# A nanobody against a Nostoc PadR-family protein

The surface this nanobody covers is mostly helical, with exposed aromatic and aliphatic side chains bordered by basic residues and a stretch of β-strand. It belongs to a PadR N-terminal domain-containing transcription regulator from Nostoc. The binder, a 125-residue VHH, starts out meeting it through CDR3 and CDR2.

Target sequence: MNKDESEVFNLLKKAGPLRAVQIYETLHMGFHRLYPALHNLRKQGFIQGRKQPGNKLTYELTGLQPPK

Starting nanobody: QVQLQESGGGLVQAGGSLRLSCAASGRTSSILMMGWFRKAPGKEREFVAAIAWSSGDTYYADSVKGRFAFSRDNAKNTVYLQMNSLKPEDTAVYYCVASEDLVVPDDAALADYYWGQGTQVTVSS

Co-folded model of the target and the binder:
Amino acid sequence: MNKDESEVFNLLKKAGPLRAVQIYETLHMGFHRLYPALHNLRKQGFIQGRKQPGNKLTYELTGLQPPK
Amino acid sequence: QVQLQESGGGLVQAGGSLRLSCAASGRTSSILMMGWFRKAPGKEREFVAAIAWSSGDTYYADSVKGRFAFSRDNAKNTVYLQMNSLKPEDTAVYYCVASEDLVVPDDAALADYYWGQGTQVTVSS
């Protein structure tokens, strides 16, 4: 897990489910960093997307722990 | 509530360039991102590029990175996709999309986008 992925994972661990816009604004992580981080965390099964009312998509931890 | 109109498609030889435009109208104040997807015959719909509306941050699919440039006109609700070094495999109908959320390309099936009609790009060898 790289630095950007760890920052996103730890934010979701602390804050619970967040929209991508909230992660973007909280971490000041632009698209070129945020999209690959979310992609890789999802591909590895550490996070999942969940559709909310009003066409909002949140990201949350699955409970799978990354190796250290 | 949002209408998208693409233009600029056409026929071009391999190695050539095209510039696609997308004009947004209607209730555009809630848009947080715009993007481009493409659909080639016999293939699934593919993400091409996205731009975060407020910051201008961009993201590109690996297949177009370094060849395509996505930009926004500050004075208009219009975005552009500059397509350079075109290849026959870039042949597709290109769709402009808009969202009221920041949507990761992998989650496109989970989100509702506003979609344009599409513009055909044909790259001949």

All structures here are predictions, and each mutation's effect is deduced from how a model rates the interface, with nothing measured. Numbering is sequential along each chain and follows no antibody scheme. Each variant is compared with the working design, the best sequence up to that point.

## The CDR3 loop

V103I, in CDR3, is predicted to stabilize the complex and becomes the working design. Valine and isoleucine both hydrogen-bond to target Tyr35 through their backbone, so the extra carbon adds no steady contact of its own. Elsewhere, binder Met33 comes to rest on target Phe31, while binder Tyr59 leaves target Pro36 and binder Val104 leaves target Leu38. The larger side chain may help by changing how the loop sits.

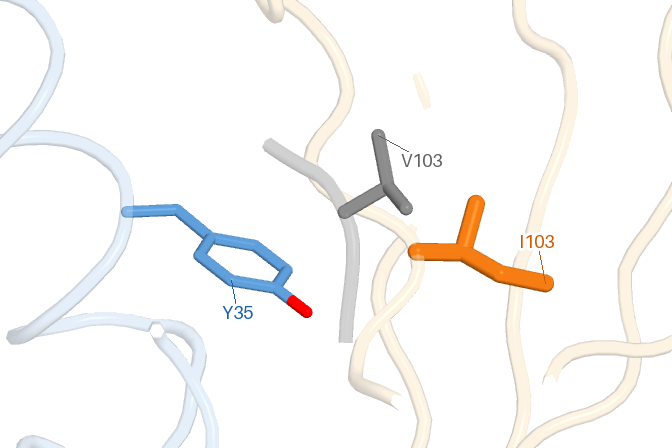
V103I beside target Tyr35, with the old side chain in gray, the new one in orange and target residues in blue. Only one of the repeated predictions is pictured each time, with dashes for its possible hydrogen bonds; the discussion ignores those that don't recur across predictions.

With A109V, further along CDR3, predicted affinity is essentially unchanged, and alanine stays. Neither residue keeps up a contact with the target, so the added hydrophobic bulk apparently has nothing to work against.

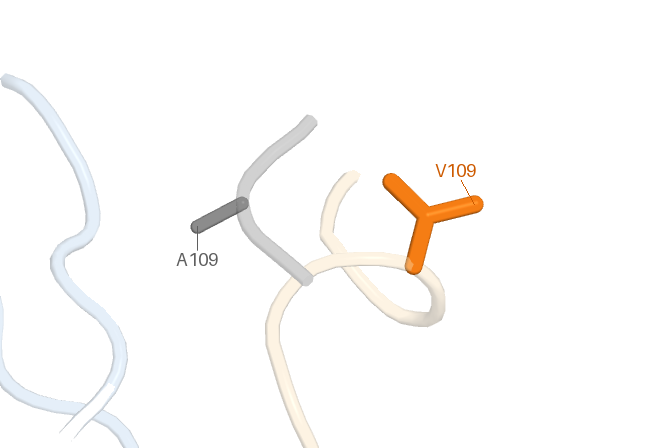
A109V, with the old binder overlaid on the new pose and no target residue near enough to draw.

## Around target Arg19 and Val21

D101Q is expected to reduce affinity and is dropped. Asp101, in CDR3, forms a salt bridge with Arg19, a loop residue of the target. Glutamine is polar but longer and uncharged, and with it the binder has no reliable placement. Loss of the charge pair is a likely cause.

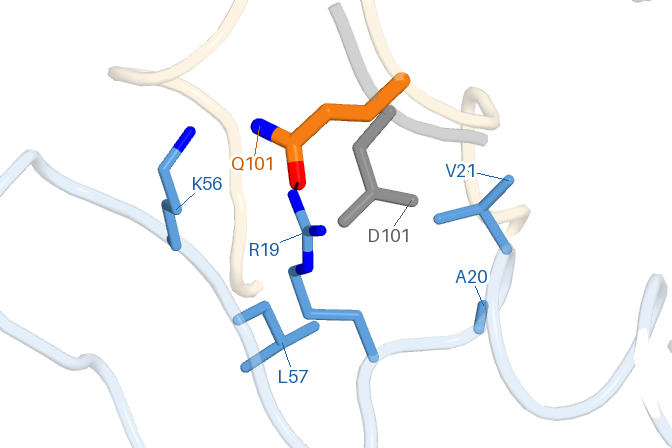
D101Q with target Arg19, Ala20, Val21, Lys56 and Leu57.

D101Y underperforms in silico by a wide margin, so aspartate remains. Tyrosine also gives up the salt bridge to target Arg19, and it puts a large ring where a small carboxylate sat. The modelled complex is too uncertain to show whether that ring clashes.

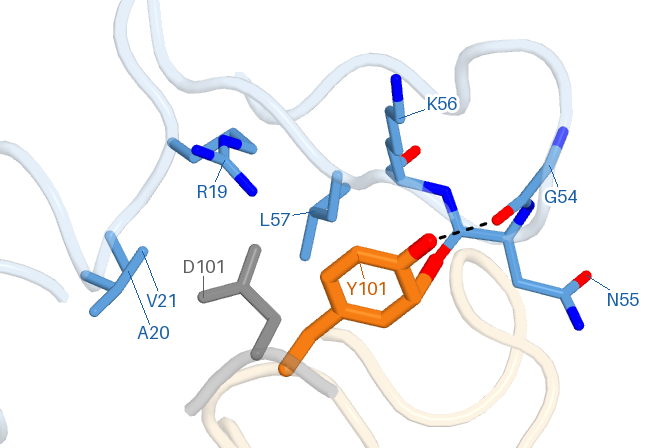
D101Y among target Arg19, Ala20, Val21 and Gly54 through Leu57.

L102P is predicted to destabilize the complex severely and is not kept. Leu102, next in CDR3, lies against a hydrophobic patch formed by target Ala20, Val21, Tyr24 and Phe31. Proline has less reach, lacks a backbone NH and restricts the loop's shape. Any of these could be why no convincing binding mode emerges.

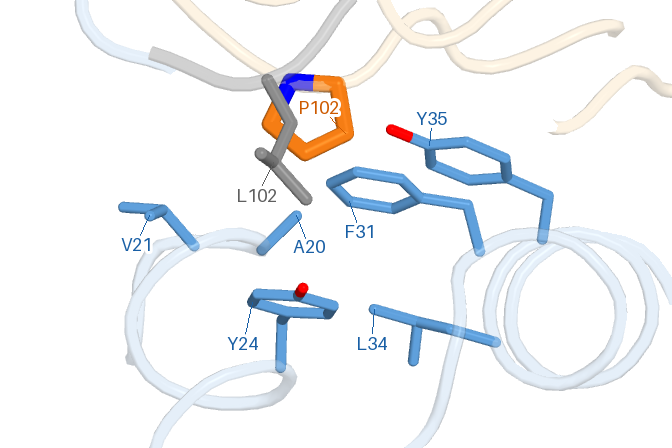
L102P facing target Ala20, Val21, Tyr24, Phe31, Leu34 and Tyr35.

Predicted affinity decreases with L102I, and the working design keeps leucine. Isoleucine still meets target Ala20, Val21 and Phe31 but trades Tyr24 for Tyr35. Binder Val104 shifts from target Tyr35 to target Tyr59, and binder Asp107 gains packing against target Arg42. The two isomers differ in where they branch, which suggests that the patch is sensitive to shape as well as hydrophobicity.

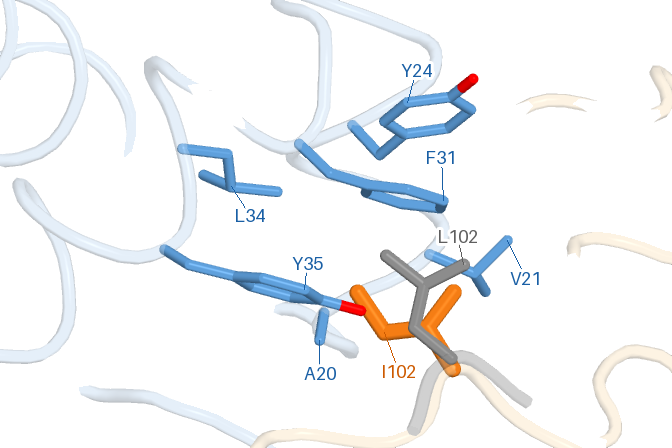
L102I against target Ala20, Val21, Tyr24, Phe31, Leu34 and Tyr35.

E100D is expected to enhance affinity and is carried forward. Glu100, in CDR3, only grazes target Arg19, whereas aspartate forms salt bridges with both Arg19 and Lys56. The charge is the same, so the shorter side chain probably holds it in a better place. Binder Leu102 also picks up target Tyr35, and binder Asp106 settles against target Arg42.

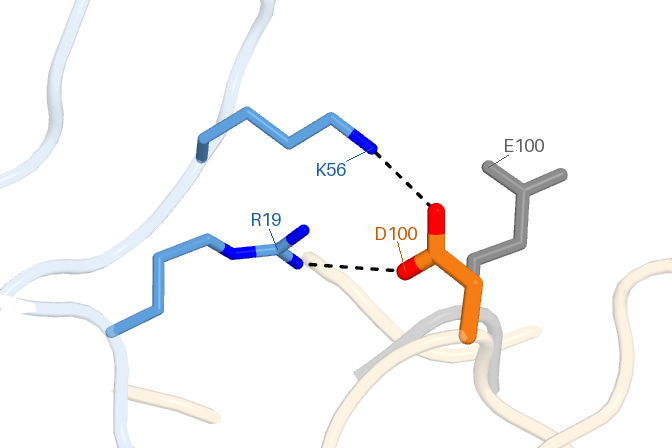
E100D with target Arg19 and Lys56.

L102M underperforms the new working design in silico and is set aside. Methionine keeps all of leucine's partners on the target, now including Tyr35, and also reaches Leu34, so the contacts do not explain the loss. One possibility is that a flexible, unbranched chain fills the patch less snugly.

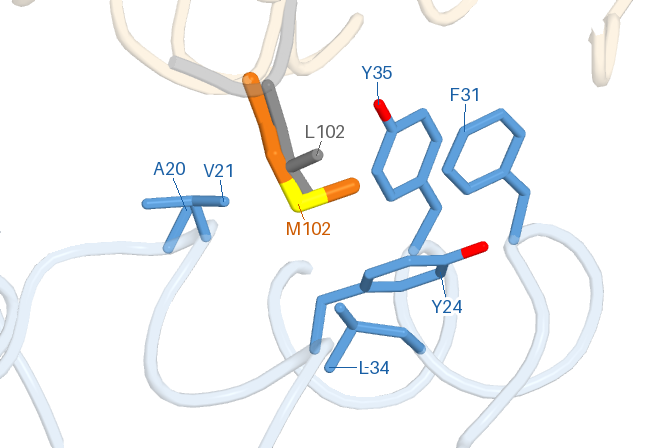
L102M alongside target Ala20, Val21, Tyr24, Phe31, Leu34 and Tyr35.

For L102D, predicted affinity decreases sharply, and the mutation is discarded. Leucine's nonpolar contacts with the target give way to a complex that cannot be modelled with confidence. A carboxylate is costly to strip of water, and this hydrophobic patch probably offers little in return.

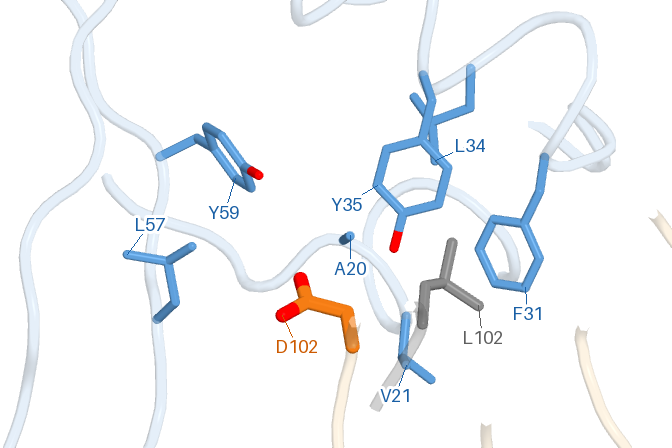
L102D with target Ala20, Val21, Phe31, Leu34, Tyr35, Leu57 and Tyr59.

D101N is expected to reduce affinity greatly and is not adopted. In the working design, Asp101 rests against target Arg19 and Val21, pairs its charge with Arg19 and hydrogen-bonds to the Val21 backbone. Asparagine keeps that hydrogen bond and still touches Arg19, but loses the salt bridge and the packing on Val21. Because the two side chains are nearly the same size, this is good evidence that the charge itself matters.

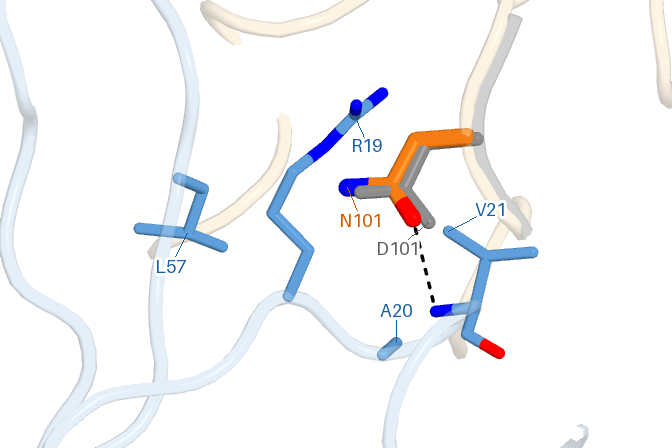
D101N next to target Arg19, Ala20, Val21 and Leu57.

## Beside target Tyr35

P105L, in CDR3, is predicted to destabilize the complex, so proline stays. Its ring lies against target Tyr35, while leucine finds no lasting partner. Binder Leu102 loses Tyr35 too. A new hydrogen bond from binder Asp57 to the target Phe31 backbone and a contact between binder Asp106 and target Leu57 do not make up the difference. Proline may both supply a surface for the aromatic ring and hold the loop in shape.

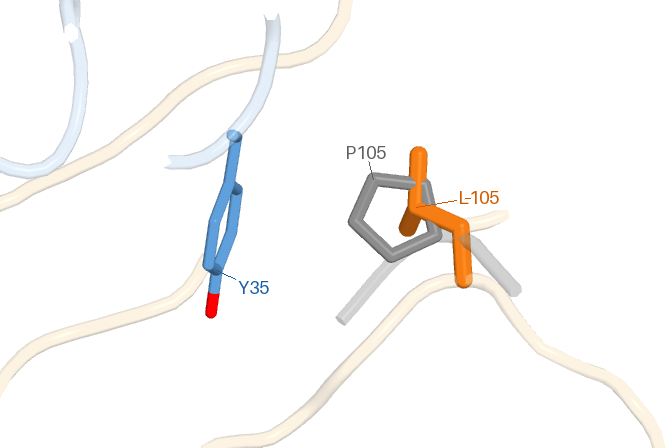
P105L beside target Tyr35.

I103T underperforms heavily in silico, and isoleucine is retained. Ile103 hydrogen-bonds to target Tyr35 through its backbone, which threonine could do in principle, yet the variant has no dependable pose. Threonine is β-branched like valine and isoleucine but carries a hydroxyl. Together, the three suggest that a nonpolar side chain here helps position the backbone.

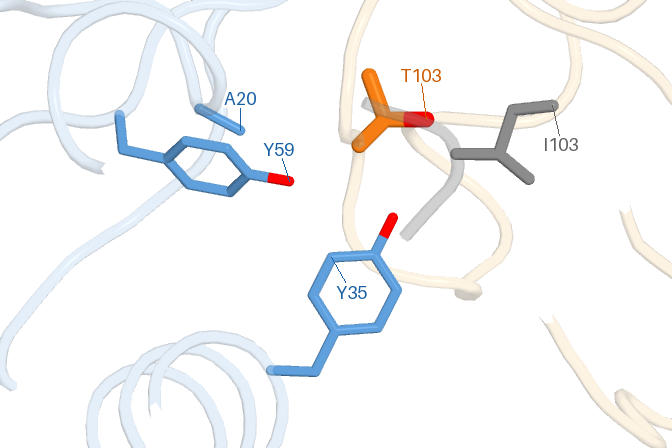
I103T near target Ala20, Tyr35 and Tyr59.

## The aromatic face and its neighbors

Predicted affinity increases with L32F, in CDR1, and the mutation joins the working design. Leucine touches only target Val21, while phenylalanine keeps that contact and extends to Tyr24. The broader ring probably covers more of the hydrophobic surface that binder Leu102 also uses.

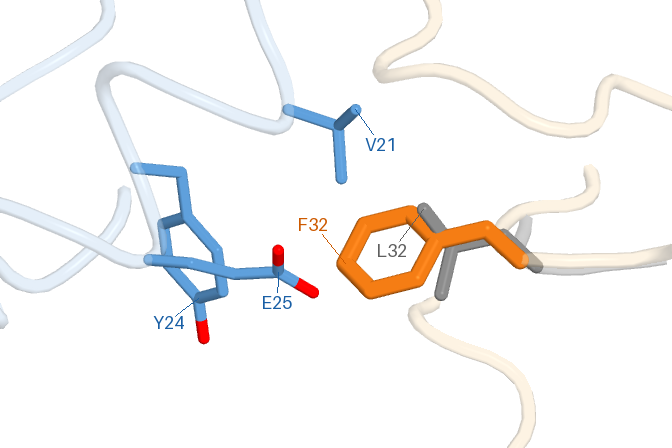
L32F with target Val21, Tyr24 and Glu25.

Y59G, in CDR2, is predicted to destabilize the complex strongly and is dropped. The binder's Tyr59 lies across target Phe31, His32 and Tyr35, and glycine makes only glancing contact with Phe31 and Tyr35. Binder Phe47 moves against target Tyr35 and binder Asp57 hydrogen-bonds to target Tyr24, but binder Leu102 loses target Val21. Removing the ring appears to leave a gap that these adjustments cannot fill.

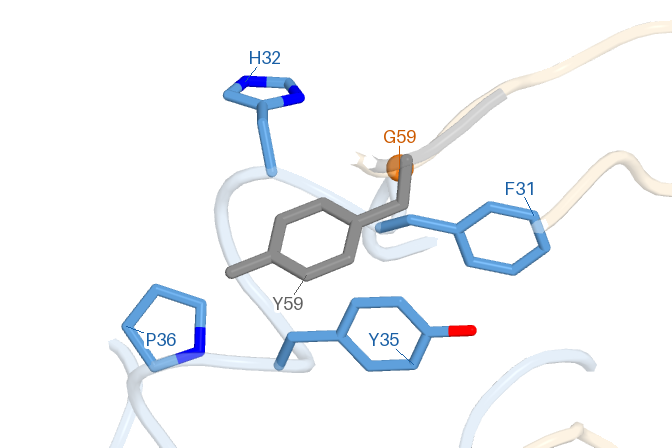
Y59G opposite target Phe31, His32, Tyr35 and Pro36.

V104L, in CDR3, outperforms the working design in silico and replaces it. Valine merely brushes target Ala20, Tyr35, Leu57 and Tyr59. Leucine packs against Tyr35 and Leu38 on the helix and against the target's Tyr59 on the strand. Its longer reach seems to fill the space between them, outweighing the packing that binder Asp107 loses with that same Tyr59.

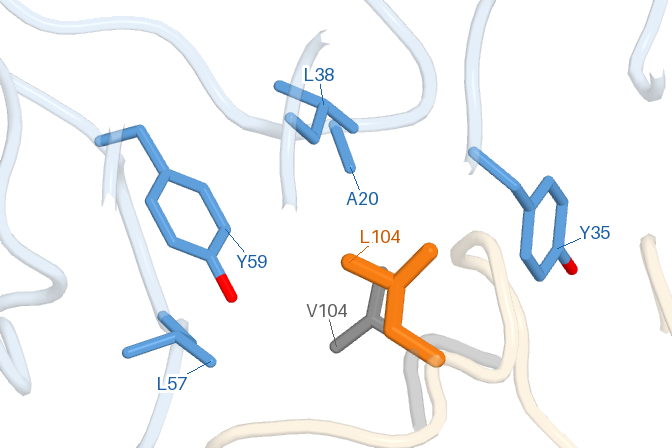
V104L among target Ala20, Tyr35, Leu38, Leu57 and Tyr59.

M33S, in CDR1, is expected to leave affinity about where it is, and methionine stays. Serine gives up methionine's contact with target Phe31, while binder Tyr59 regains target Pro36. Either the methionine contact is worth little or the two changes offset each other.

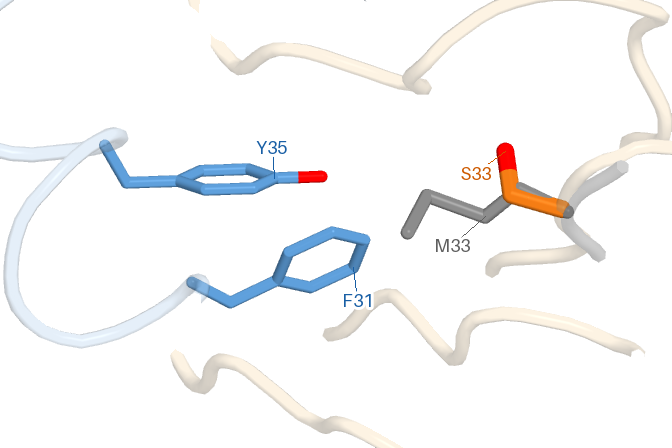
M33S near target Phe31 and Tyr35.

A52V, in CDR2, brings a large decrease in predicted affinity and is not carried forward. Alanine sits against target Phe31, yet the larger valine only skims Phe31 and Tyr24. Binder Asp57 loses Phe31 as well, and both the Leu102 contact and the Ile103 backbone hydrogen bond to target Tyr35 disappear. The pattern suggests a tight spot where extra bulk pushes the two surfaces out of register.

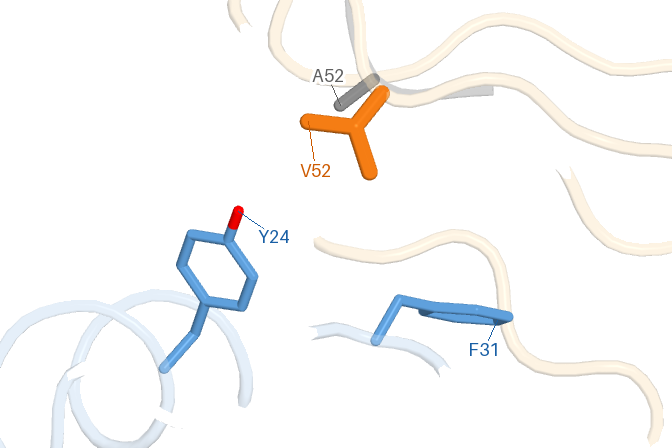
A52V facing target Tyr24 and Phe31.

## Binder positions 101 and 102

D101I is predicted to destabilize the complex markedly, so aspartate is kept. Isoleucine might suit the nonpolar side chain of target Val21, but it can neither pair with Arg19 nor hydrogen-bond through its side chain to the Val21 backbone. The binder's position becomes uncertain. As with glutamine, tyrosine and asparagine, the missing negative charge is the likely problem.

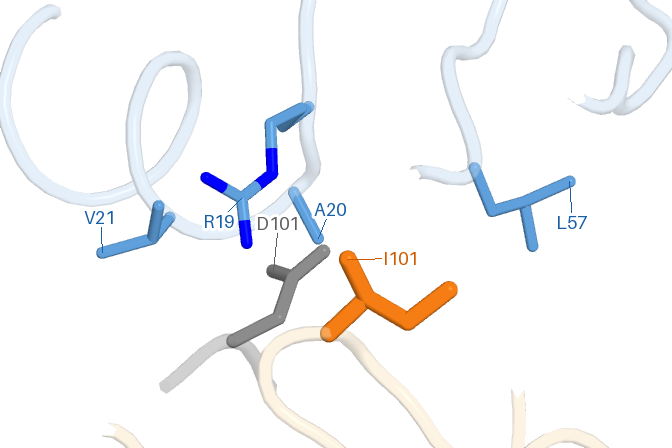
D101I with target Arg19, Ala20, Val21 and Leu57.

L102Y is expected to reduce affinity substantially and is set aside. Leucine here contacts target Ala20, Val21, Tyr24 and Tyr35. Tyrosine keeps the first three, adds Phe31 and Leu34, and hydrogen-bonds to the Phe31 backbone. However, it loses Tyr35, and binder Ile103 loses its backbone hydrogen bond to that residue. The ring may fit only by displacing the loop, at a cost its new contacts do not repay.

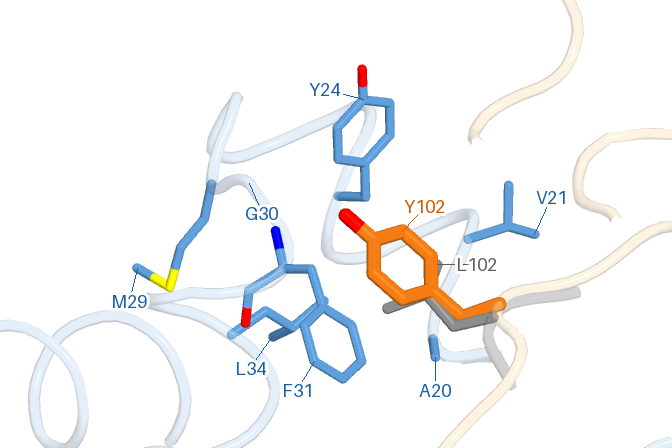
L102Y among target Ala20, Val21, Tyr24, Met29, Gly30, Phe31 and Leu34.

## The interface as a whole

The best design is L32F/E100D/V103I/V104L. Its predicted affinity is far higher than that of the starting nanobody, and its interface is modelled with confidence.

Final nanobody: QVQLQESGGGLVQAGGSLRLSCAASGRTSSIFMMGWFRKAPGKEREFVAAIAWSSGDTYYADSVKGRFAFSRDNAKNTVYLQMNSLKPEDTAVYYCVASDDLILPDDAALADYYWGQGTQVTVSS

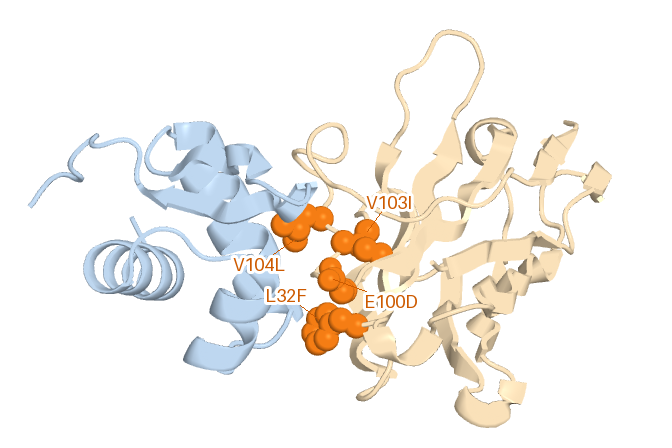
The final complex, with the target in pale blue, the binder in pale orange and side chains that differ from the start as orange spheres.

The predictions favor a binder that fits the target's hydrophobic face closely and brings short acidic side chains to its basic edge. At that edge, aspartates at binder positions 100 and 101 pair with target Arg19, and Asp100 also reaches Lys56. Binder Asp106 and Asp107 engage target His39, Arg42 and Tyr59, though no variant tests their contribution.

On the hydrophobic face, the models prefer leucine at binder position 102 over target Ala20, Val21 and Tyr24, with phenylalanine at 32 alongside. Around target Tyr35 they favor isoleucine at 103, leucine at 104, proline at 105 and an intact hydrogen bond from the backbone of 103. Target Phe31 is well matched by a small alanine at binder position 52 and an aromatic ring at 59. Binder positions 33 and 109 tolerate the one substitution tried at each.

The changes to avoid, by these predictions, are removing the charge at 101, adding polarity at 103, adding bulk at 52, taking away the ring at 59 or 105, and replacing Leu102, even with a residue that touches more of the target.